A binder at this site has to pair with the polar backbone of an exposed strand while covering the nonpolar side chains beside it and accommodating the charges on the neighboring helices. The target is a putative monooxygenase from Desulfovibrionales, and the binder is a 79-residue minibinder. Every structure and binding outcome described here comes from computational prediction, not from measurement.

Target sequence: MAKTYVTAVIMAKDGCEAALEKELRKVIPEVRAEAGCLRYDLHRSGYGNTFLFYEIWESPAHLEAHGRSAHMAAMREATADLQACPTEVNLWDAVDAA

Starting binder sequence: GRLVGRSAEELLALVDEAHRNAEDPEVVEYVMRELAEAVAPELRGQVRRQFAQILAAKDESARNFFFDQARNWVEFAGR

Co-folded model of the target and the binder:
């Protein structure tokens, strides 16, 4: 299977930016240890309350398993009241990626 | 929560039905419309964008992933 490229955009409620960042950072070591995780990088918008995970997975099956993991369920529970709206996840095909 | 007129449980049942019938784009589009109408207006665009990826998915695991995201979405909106 071709690599799966993912962006996840997470928008904090006003005033919840630092708390949201703290919760998002907690999950990173566990996700990076998952089978098939090739990249899992957290970014924050310079002008707003928005965070972005840039992710690369070995296959869609690895991404599916990641989405069903206990640590992702725990993260969703911990962040639900900190987010302005649901997380937006998009899949991408590589056009010219290293 | 941000749900209007339907419970999270009712909407999850609709998502599950669409998942069981994922080969039929009319069923998936119907459930997408039901979800968009069942949420606060500011969330409707996001519902439509997320569900479009189910229709565009090229393999079963990607499709399963997006149905899981739809369930997570409903649970978020129902809080």
């Amino acid at each position: 299977m071709a690599k799966t490229y993912v962006t996840a955009v997470i928008m904090a409620k006003d005033g919840c930016e630092a708390a949201l960042e703290k919760e998002l950072r907690k999950v990173i070591p566990e996700v990076r240890a998952e089978a098939g995780c090739l990249r899992y990088d957290l970014h924050r918008s310079g002008y707003g309350n928005t965070f972005l995970f840039y992710e690369i997975w070995e296959s869609p099956a690895h991404l599916e398993a990641h989405g069903r993991s206990a640590h992702m369920a725990a993260m969703r529970e911990a962040t639900a009241d900190l987010q302005a709206c649901p997380t937006e996840v998009n899949l991408w095909d590589a056009v010219d990626a290293a | 929560g941000r749900l209007v007129g339907r419970s999270a449980e009712e909407l999850l049942a609709l998502v599950d039905e669409a998942h069981r019938n994922a080969e039929d784009p009319e069923v998936v589009e119907y459930v997408m419309r039901e979800l968009a109408e069942a949420v606060a207006p500011e969330l409707r665009g996001q519902v439509r964008r997320q569900f479009a990826q189910i229709l565009a998915a090229k393999d079963e695991s990607a499709r399963n992933f997006f149905f899981d995201q739809a369930r997570n979405w409903v649970e978020f909106a129902g809080r």

In the starting model, the binder's third helix lies along the target strand running from Glu88 to Leu91. Its fourth helix reaches from target Pro60 and Glu64 across to the loop carrying Cys85 and Pro86. Each variant makes one change to the working design, the highest-ranked design so far, and is compared with it.

## Variant 1: position 43

The first change is leucine 43 to phenylalanine in the binder's third helix, where the leucine only grazes target Cys85 and Pro86. It is predicted to be harmless, and the working design keeps its leucine. The ring rests more fully against Cys85, but that closer contact brings no evident advantage.

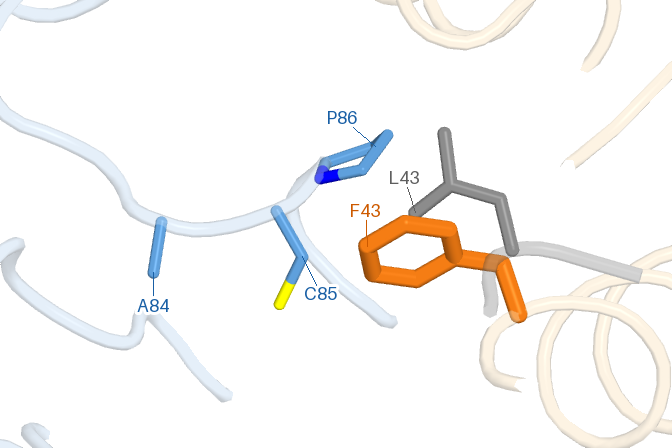
Binder leucine 43 to phenylalanine, with the old side chain in gray, the new one in orange, and target Ala84, Cys85 and Pro86 in blue. These views use one predicted model apiece and draw its polar contacts as dashes; a bond that most other predictions lack is treated as absent in the text.

## Variant 2: position 2

Arginine 2 to phenylalanine alters a loop near the binder's amino terminus, where the arginine hydrogen-bonds to the backbone of target Ala84. Predicted affinity rises, and this variant becomes the working design. Phe2 gives up the hydrogen bond and lies against target Cys85. An exposed hydrogen bond competes with water, so covering the fairly nonpolar cysteine may be worth more.

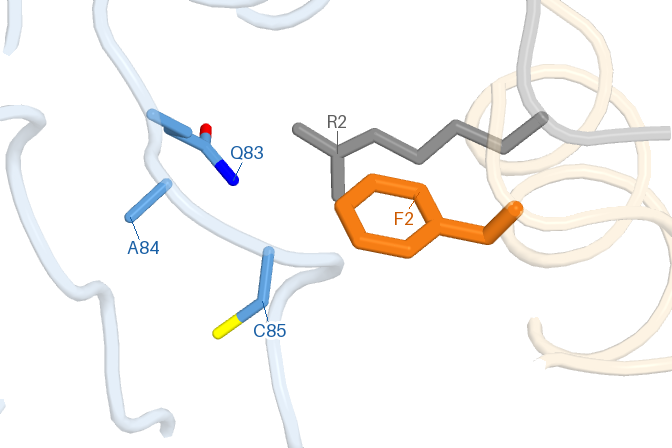
Binder arginine 2 to phenylalanine, beside target Gln83, Ala84 and Cys85.

## Variant 3: position 30

Tyrosine 30 to arginine falls in the binder's second helix, at a residue with no consistent target contact. The variant ranks about level and is set aside. The arginine also fails to engage the target, which probably explains why the added charge matters so little.

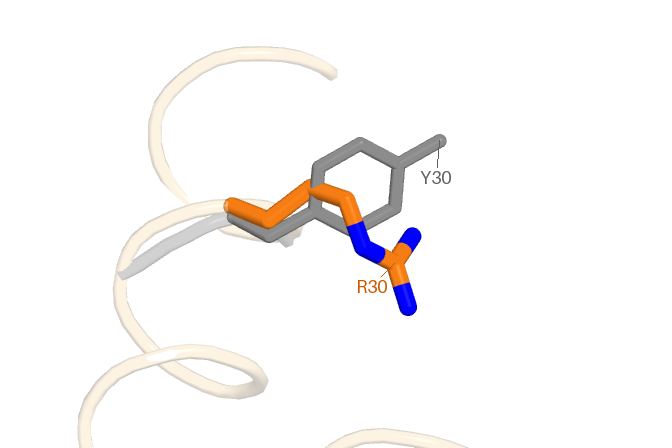
Binder tyrosine 30 to arginine, with no target residue near enough to draw.

## Variant 4: position 61

Early in the binder's fourth helix, the change is serine 61 to valine. The serine sits against target Pro60, Ala61 and Glu64, and hydrogen-bonds to that glutamate. Predicted affinity falls sharply, so the serine stays.

Valine touches the same residues but cannot form the hydrogen bond. Binder Asp59 also loses contact with target Pro60, and binder Asn64 and Phe65 no longer rest against target Glu64. A branched, nonpolar side chain seems to deprive the glutamate of a partner and unsettle the surrounding patch.

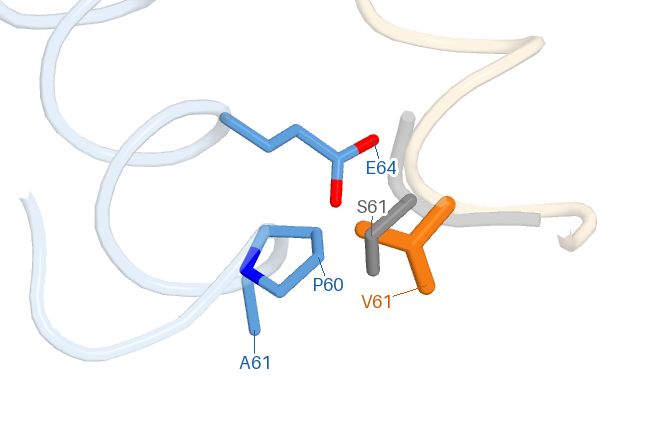
Binder serine 61 to valine, facing target Pro60, Ala61 and Glu64.

## Variant 5: position 73

Tryptophan 73 to lysine replaces a large ring in the binder's fourth helix that leans on target Pro86. The change is computed to be neutral and is not kept. Lysine still reaches the proline, presumably with its methylene groups, so the indole appears dispensable. Elsewhere, binder Gln69 meets target Val89, while binder Phe2 loses touch with target Cys85.

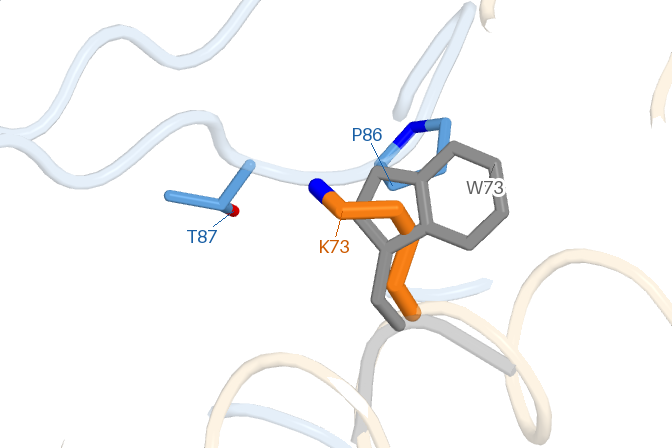
Binder tryptophan 73 to lysine, near target Pro86 and Thr87.

## Variant 6: position 61

Serine 61 to lysine puts a positive charge where the binder's hydroxyl bonds to target Glu64, next to target Pro60 and Ala61. The variant ranks far lower and is dropped. Lysine keeps the contacts with Pro60 and Ala61 and forms a salt bridge to Glu64, so the contacts alone do not explain the loss. Perhaps a long, flexible side chain is a poor substitute for a short, well-placed hydrogen bond donor.

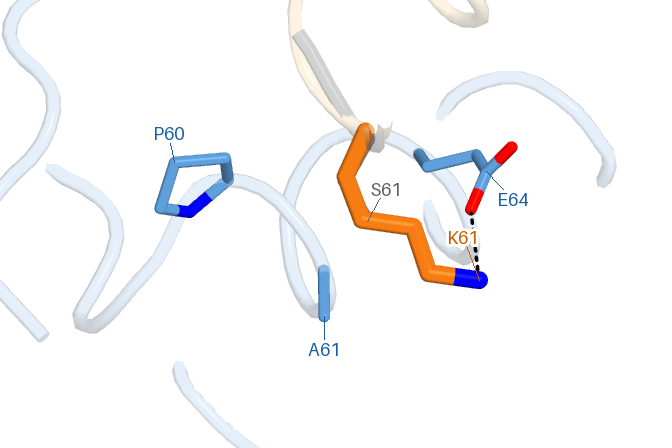
Binder serine 61 to lysine, with target Pro60, Ala61 and Glu64.

## Variant 7: position 53

Glutamine 53 to histidine lies in the binder's third helix. The glutamine hydrogen-bonds to the backbone of target Val89 and Leu91, and both touches and bonds to target Asn90. Predicted affinity holds steady, and the glutamine remains.

Histidine preserves the bonds to Asn90 and Leu91, loses the one to Val89, and settles against Leu91. Binder Phe66 gains contact with target Val89 and Asn90, while binder Phe65 leaves Leu91 and binder Gln46 loses its bond to target Pro86. These gains and losses plausibly cancel.

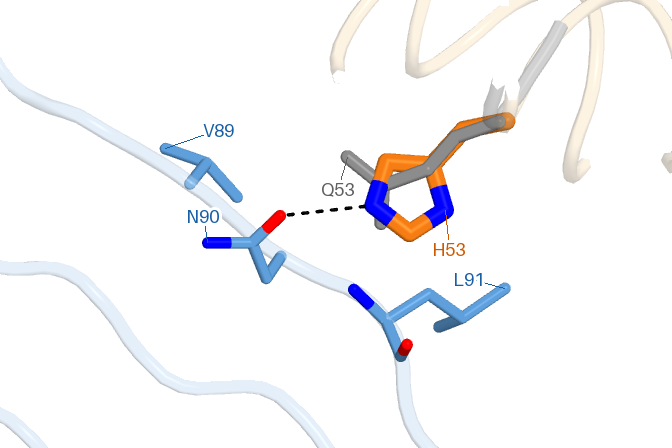
Binder glutamine 53 to histidine, along target Val89, Asn90 and Leu91.

## Variant 8: position 59

Aspartate 59 to tryptophan changes the loop leading into the binder's fourth helix, where the aspartate touches target Pro60. The change is predicted to be harmful and is discarded. Tryptophan also touches Pro60, finding no further partner for its bulk. Binder Gln50 gains contact with target Glu88 and binder Phe2 loses target Cys85, suggesting that the large ring shifts how the binder sits.

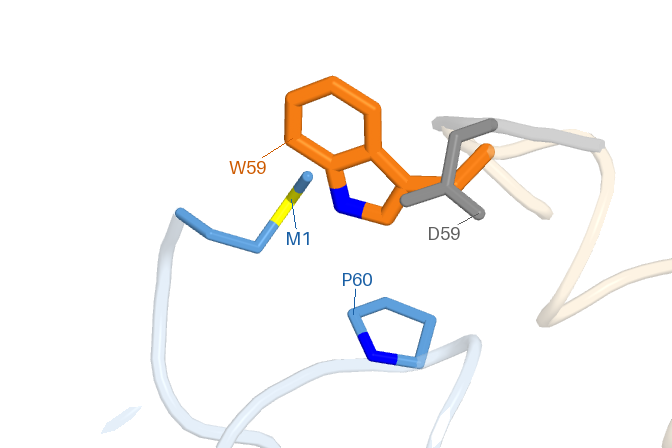
Binder aspartate 59 to tryptophan, near target Met1 and Pro60.

## Variant 9: position 37

Glutamate 37 to serine removes a charge from the binder's second helix, at a position with no lasting target contact. The ranking is essentially unchanged, and the working design stays as it is. Serine makes no contact either. The bond from binder Gln46 to the backbone of target Pro86 disappears, apparently without cost.

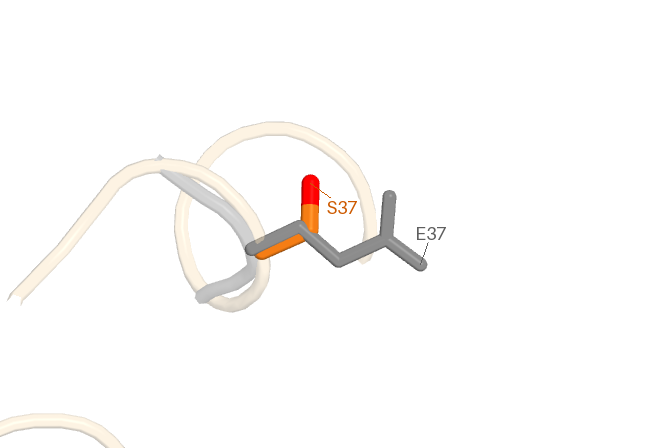
Binder glutamate 37 to serine, with no target residue close enough to show.

## Variant 10: position 46

In the binder's third helix, glutamine 46 to histidine replaces a residue that hydrogen-bonds to the backbone of target Pro86 and lies against target Glu88. The change is computed to be unfavorable and is left behind.

Histidine keeps the Glu88 contact but loses the bond, while binder Gln50 comes against target Val89. That bond has also vanished in harmless variants, so its loss is an incomplete explanation. The rigid ring may simply fit here less well than a flexible amide side chain.

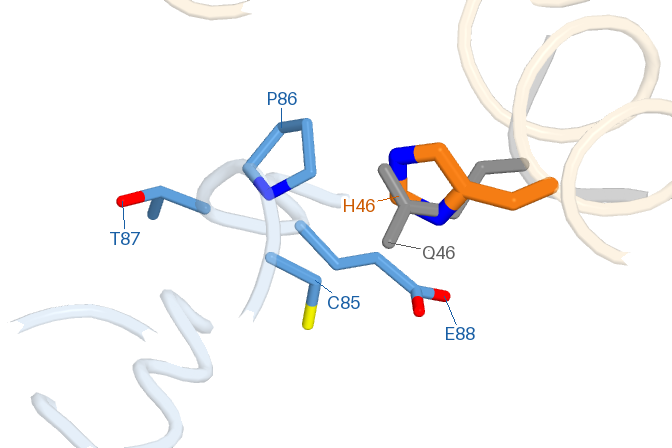
Binder glutamine 46 to histidine, beside target Cys85, Pro86, Thr87 and Glu88.

## Variant 11: position 73

Tryptophan 73 to phenylalanine reduces the size of the binder ring that covers target Pro86. The variant ranks higher and becomes the working design, which now carries Phe2 and Phe73. Phenylalanine rests on the same proline, and no new contact accounts for the gain. Aromatic rings generally pair well with proline, and the smaller one may fit this space more comfortably.

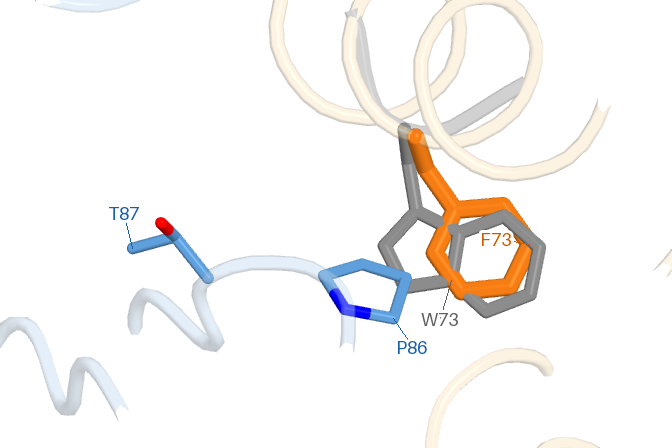
Binder tryptophan 73 to phenylalanine, next to target Pro86 and Thr87.

## Variant 12: position 61

Serine 61 to isoleucine places a hydrocarbon where the binder's serine touches target Pro60 and Ala61 and bonds to target Glu64. It is predicted to be very harmful and is rejected.

Isoleucine touches all of them without the hydrogen bond, and binder Asp59, Asn64 and Phe65 lose the same contacts as with valine. Binder Asp68 also ends up near the like charge of target Glu64. A salt bridge gained between binder Arg79 and target Glu77 does not compensate. Again, a branched, nonpolar residue appears to disturb this patch.

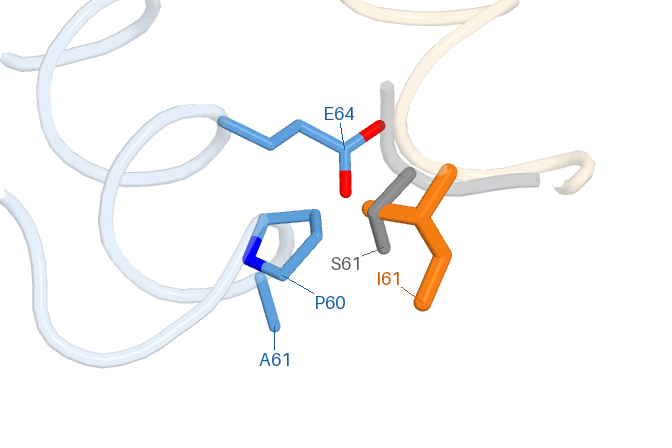
Binder serine 61 to isoleucine, facing target Pro60, Ala61 and Glu64.

## Variant 13: position 73

Phenylalanine 73 to leucine swaps the binder's ring on target Pro86 for an aliphatic side chain. Predicted affinity is about the same, so Phe73 is retained. Leucine covers the proline too, and binder Arg79 gains a salt bridge to target Glu77. Taken with the tryptophan and lysine results, this suggests that moderate size and nonpolar character count for more than aromaticity.

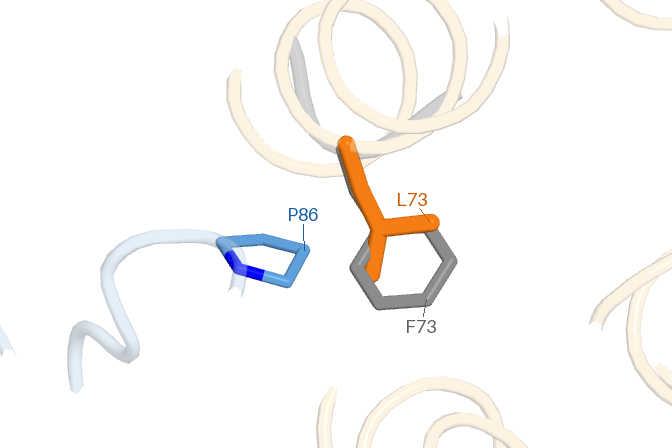
Binder phenylalanine 73 to leucine, with target Pro86.

## Variant 14: position 59

Aspartate 59 to threonine neutralizes the binder loop residue that rests on target Pro60. The change is predicted to be harmless but is not carried forward. Threonine only brushes the proline. Neither the charge nor a close contact seems necessary here, which points to bulk as the likely trouble with tryptophan.

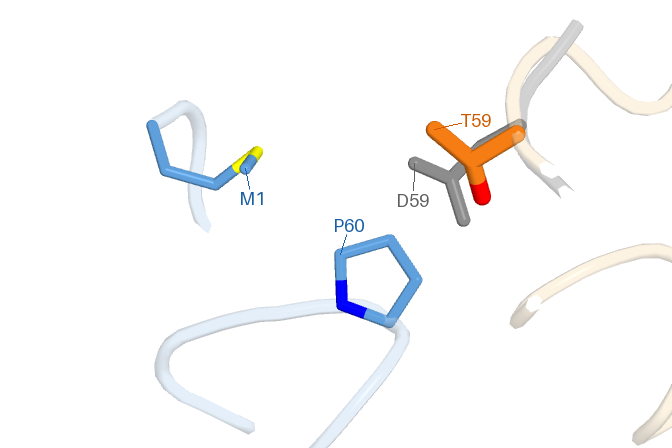
Binder aspartate 59 to threonine, near target Met1 and Pro60.

## Variant 15: position 69

Glutamine 69 to glutamate adds a charge to the binder's fourth helix, where the glutamine touches target Val89. The variant ranks alongside the working design, which keeps Gln69. Glutamate has nearly the same shape and makes the same contact, so the interaction probably depends little on the chemistry of the tip.

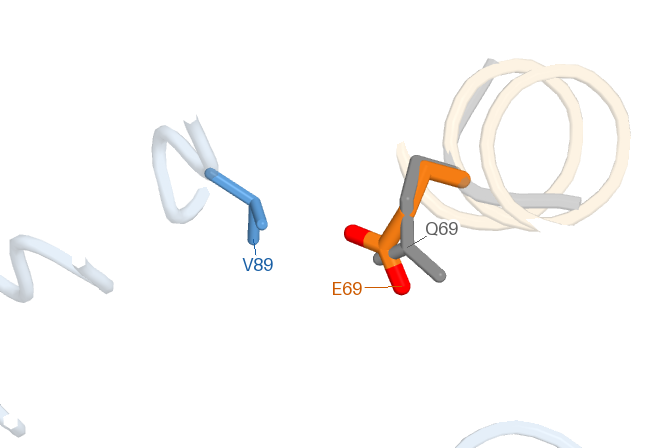
Binder glutamine 69 to glutamate, beside target Val89.

## Variant 16: position 66

Phenylalanine 66 to leucine changes a residue in the binder's fourth helix that sits against target Leu91. It is predicted to be helpful, and Leu66 joins the working design. Leucine maintains the contact with Leu91, and neighboring binder Phe65 now reaches target Gly67. The smaller side chain may let that adjacent ring settle closer to the target helix, where glycine leaves room.

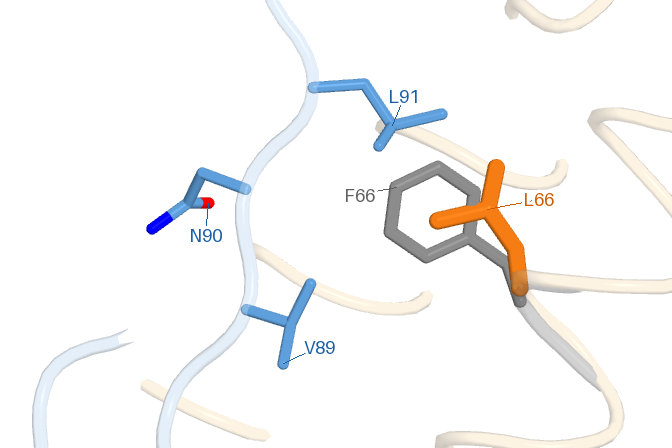
Binder phenylalanine 66 to leucine, by target Val89, Asn90 and Leu91.

## Variant 17: position 76

Late in the binder's fourth helix, phenylalanine 76 to tryptophan enlarges a ring nestled among target Ala80, Gln83, Cys85 and Pro86. The change is computed to be neutral, and phenylalanine stays. Tryptophan keeps those contacts, reaches target Ala84 and hydrogen-bonds to the backbone of Ala80. Binder Phe2 loses its contact with Cys85, however, which may offset the additions.

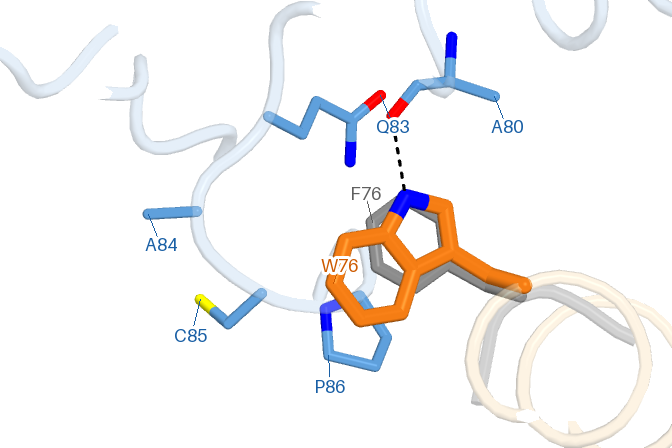
Binder phenylalanine 76 to tryptophan, among target Ala80, Gln83, Ala84, Cys85 and Pro86.

## Variant 18: position 61

Serine 61 to histidine brings an imidazole to the binder position that touches target Pro60 and Ala61 and bonds to target Glu64. Predicted affinity barely moves, and the working design keeps serine. Histidine preserves all of these interactions, including both the packing against Glu64 and the hydrogen bond. The position therefore tolerates a larger residue, and what seems to matter is a polar group held snugly against the glutamate.

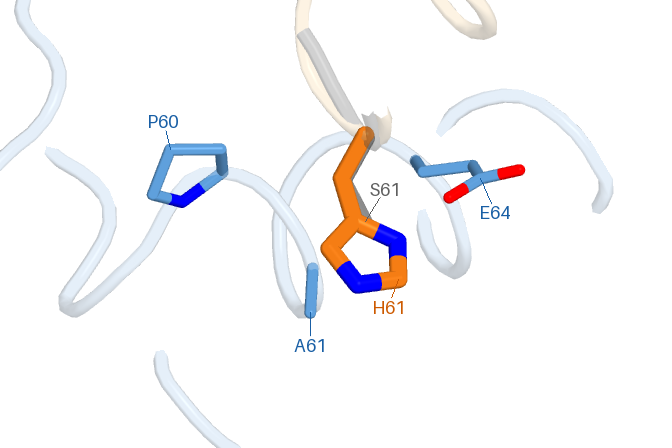
Binder serine 61 to histidine, with target Pro60, Ala61 and Glu64.

## Variant 19: position 68

Aspartate 68 to alanine shortens a residue in the binder's fourth helix that forms a salt bridge with target Arg68. The variant ranks about the same and is not adopted. Alanine has no consistent target contact, so the bridge appears to contribute little, as is common for charge pairs exposed to water.

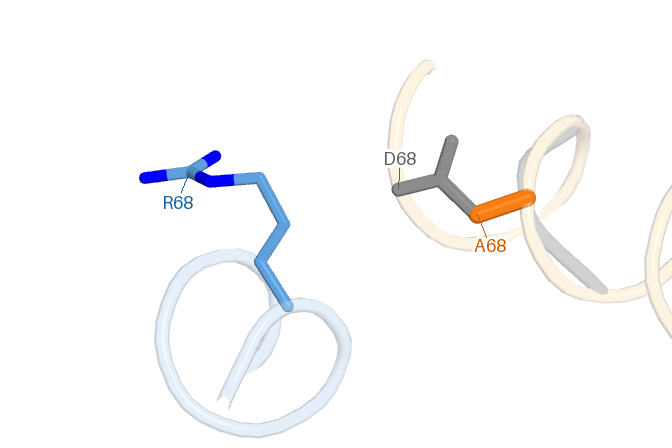
Binder aspartate 68 to alanine, opposite target Arg68.

## The highest-ranked design

The best design combines arginine 2 to phenylalanine, tryptophan 73 to phenylalanine and phenylalanine 66 to leucine. It ranks far higher than the starting design, and its interface is predicted with confidence.

Final binder sequence: GFLVGRSAEELLALVDEAHRNAEDPEVVEYVMRELAEAVAPELRGQVRRQFAQILAAKDESARNFLFDQARNFVEFAGR

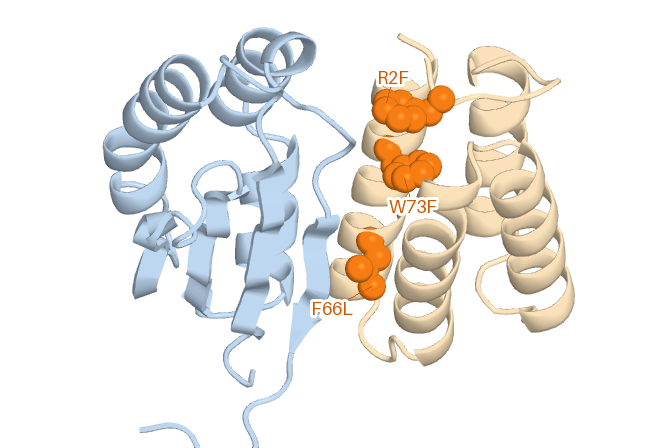
The whole final complex, with the target in pale blue, the binder in pale orange, and side chains that differ from the start as orange spheres.

## What this target wants from a binder

The predictions favor moderately sized hydrophobic residues over the target's loop and strand. That means phenylalanine at binder position 2 against target Cys85, phenylalanine or leucine at 73 against target Pro86, and leucine at 66 against target Leu91. Binder Phe65 and Phe76 make broad contacts in the model, although Phe65 is never varied and tryptophan at 76 adds no predicted benefit.

Along the strand, the predictions favor polar side chains that reach the target's backbone, with glutamine preferred to histidine at binder position 46 and either accepted at 53. The most sensitive binder position tested is 61, where serine or histidine both packs against target Glu64 and hydrogen-bonds to it. Changes of charge at binder positions 30, 37, 68 and 69 make little computed difference.

The choices to avoid, according to the predictions, are tryptophan at binder position 59, histidine at 46 and, above all, valine, isoleucine or lysine at 61.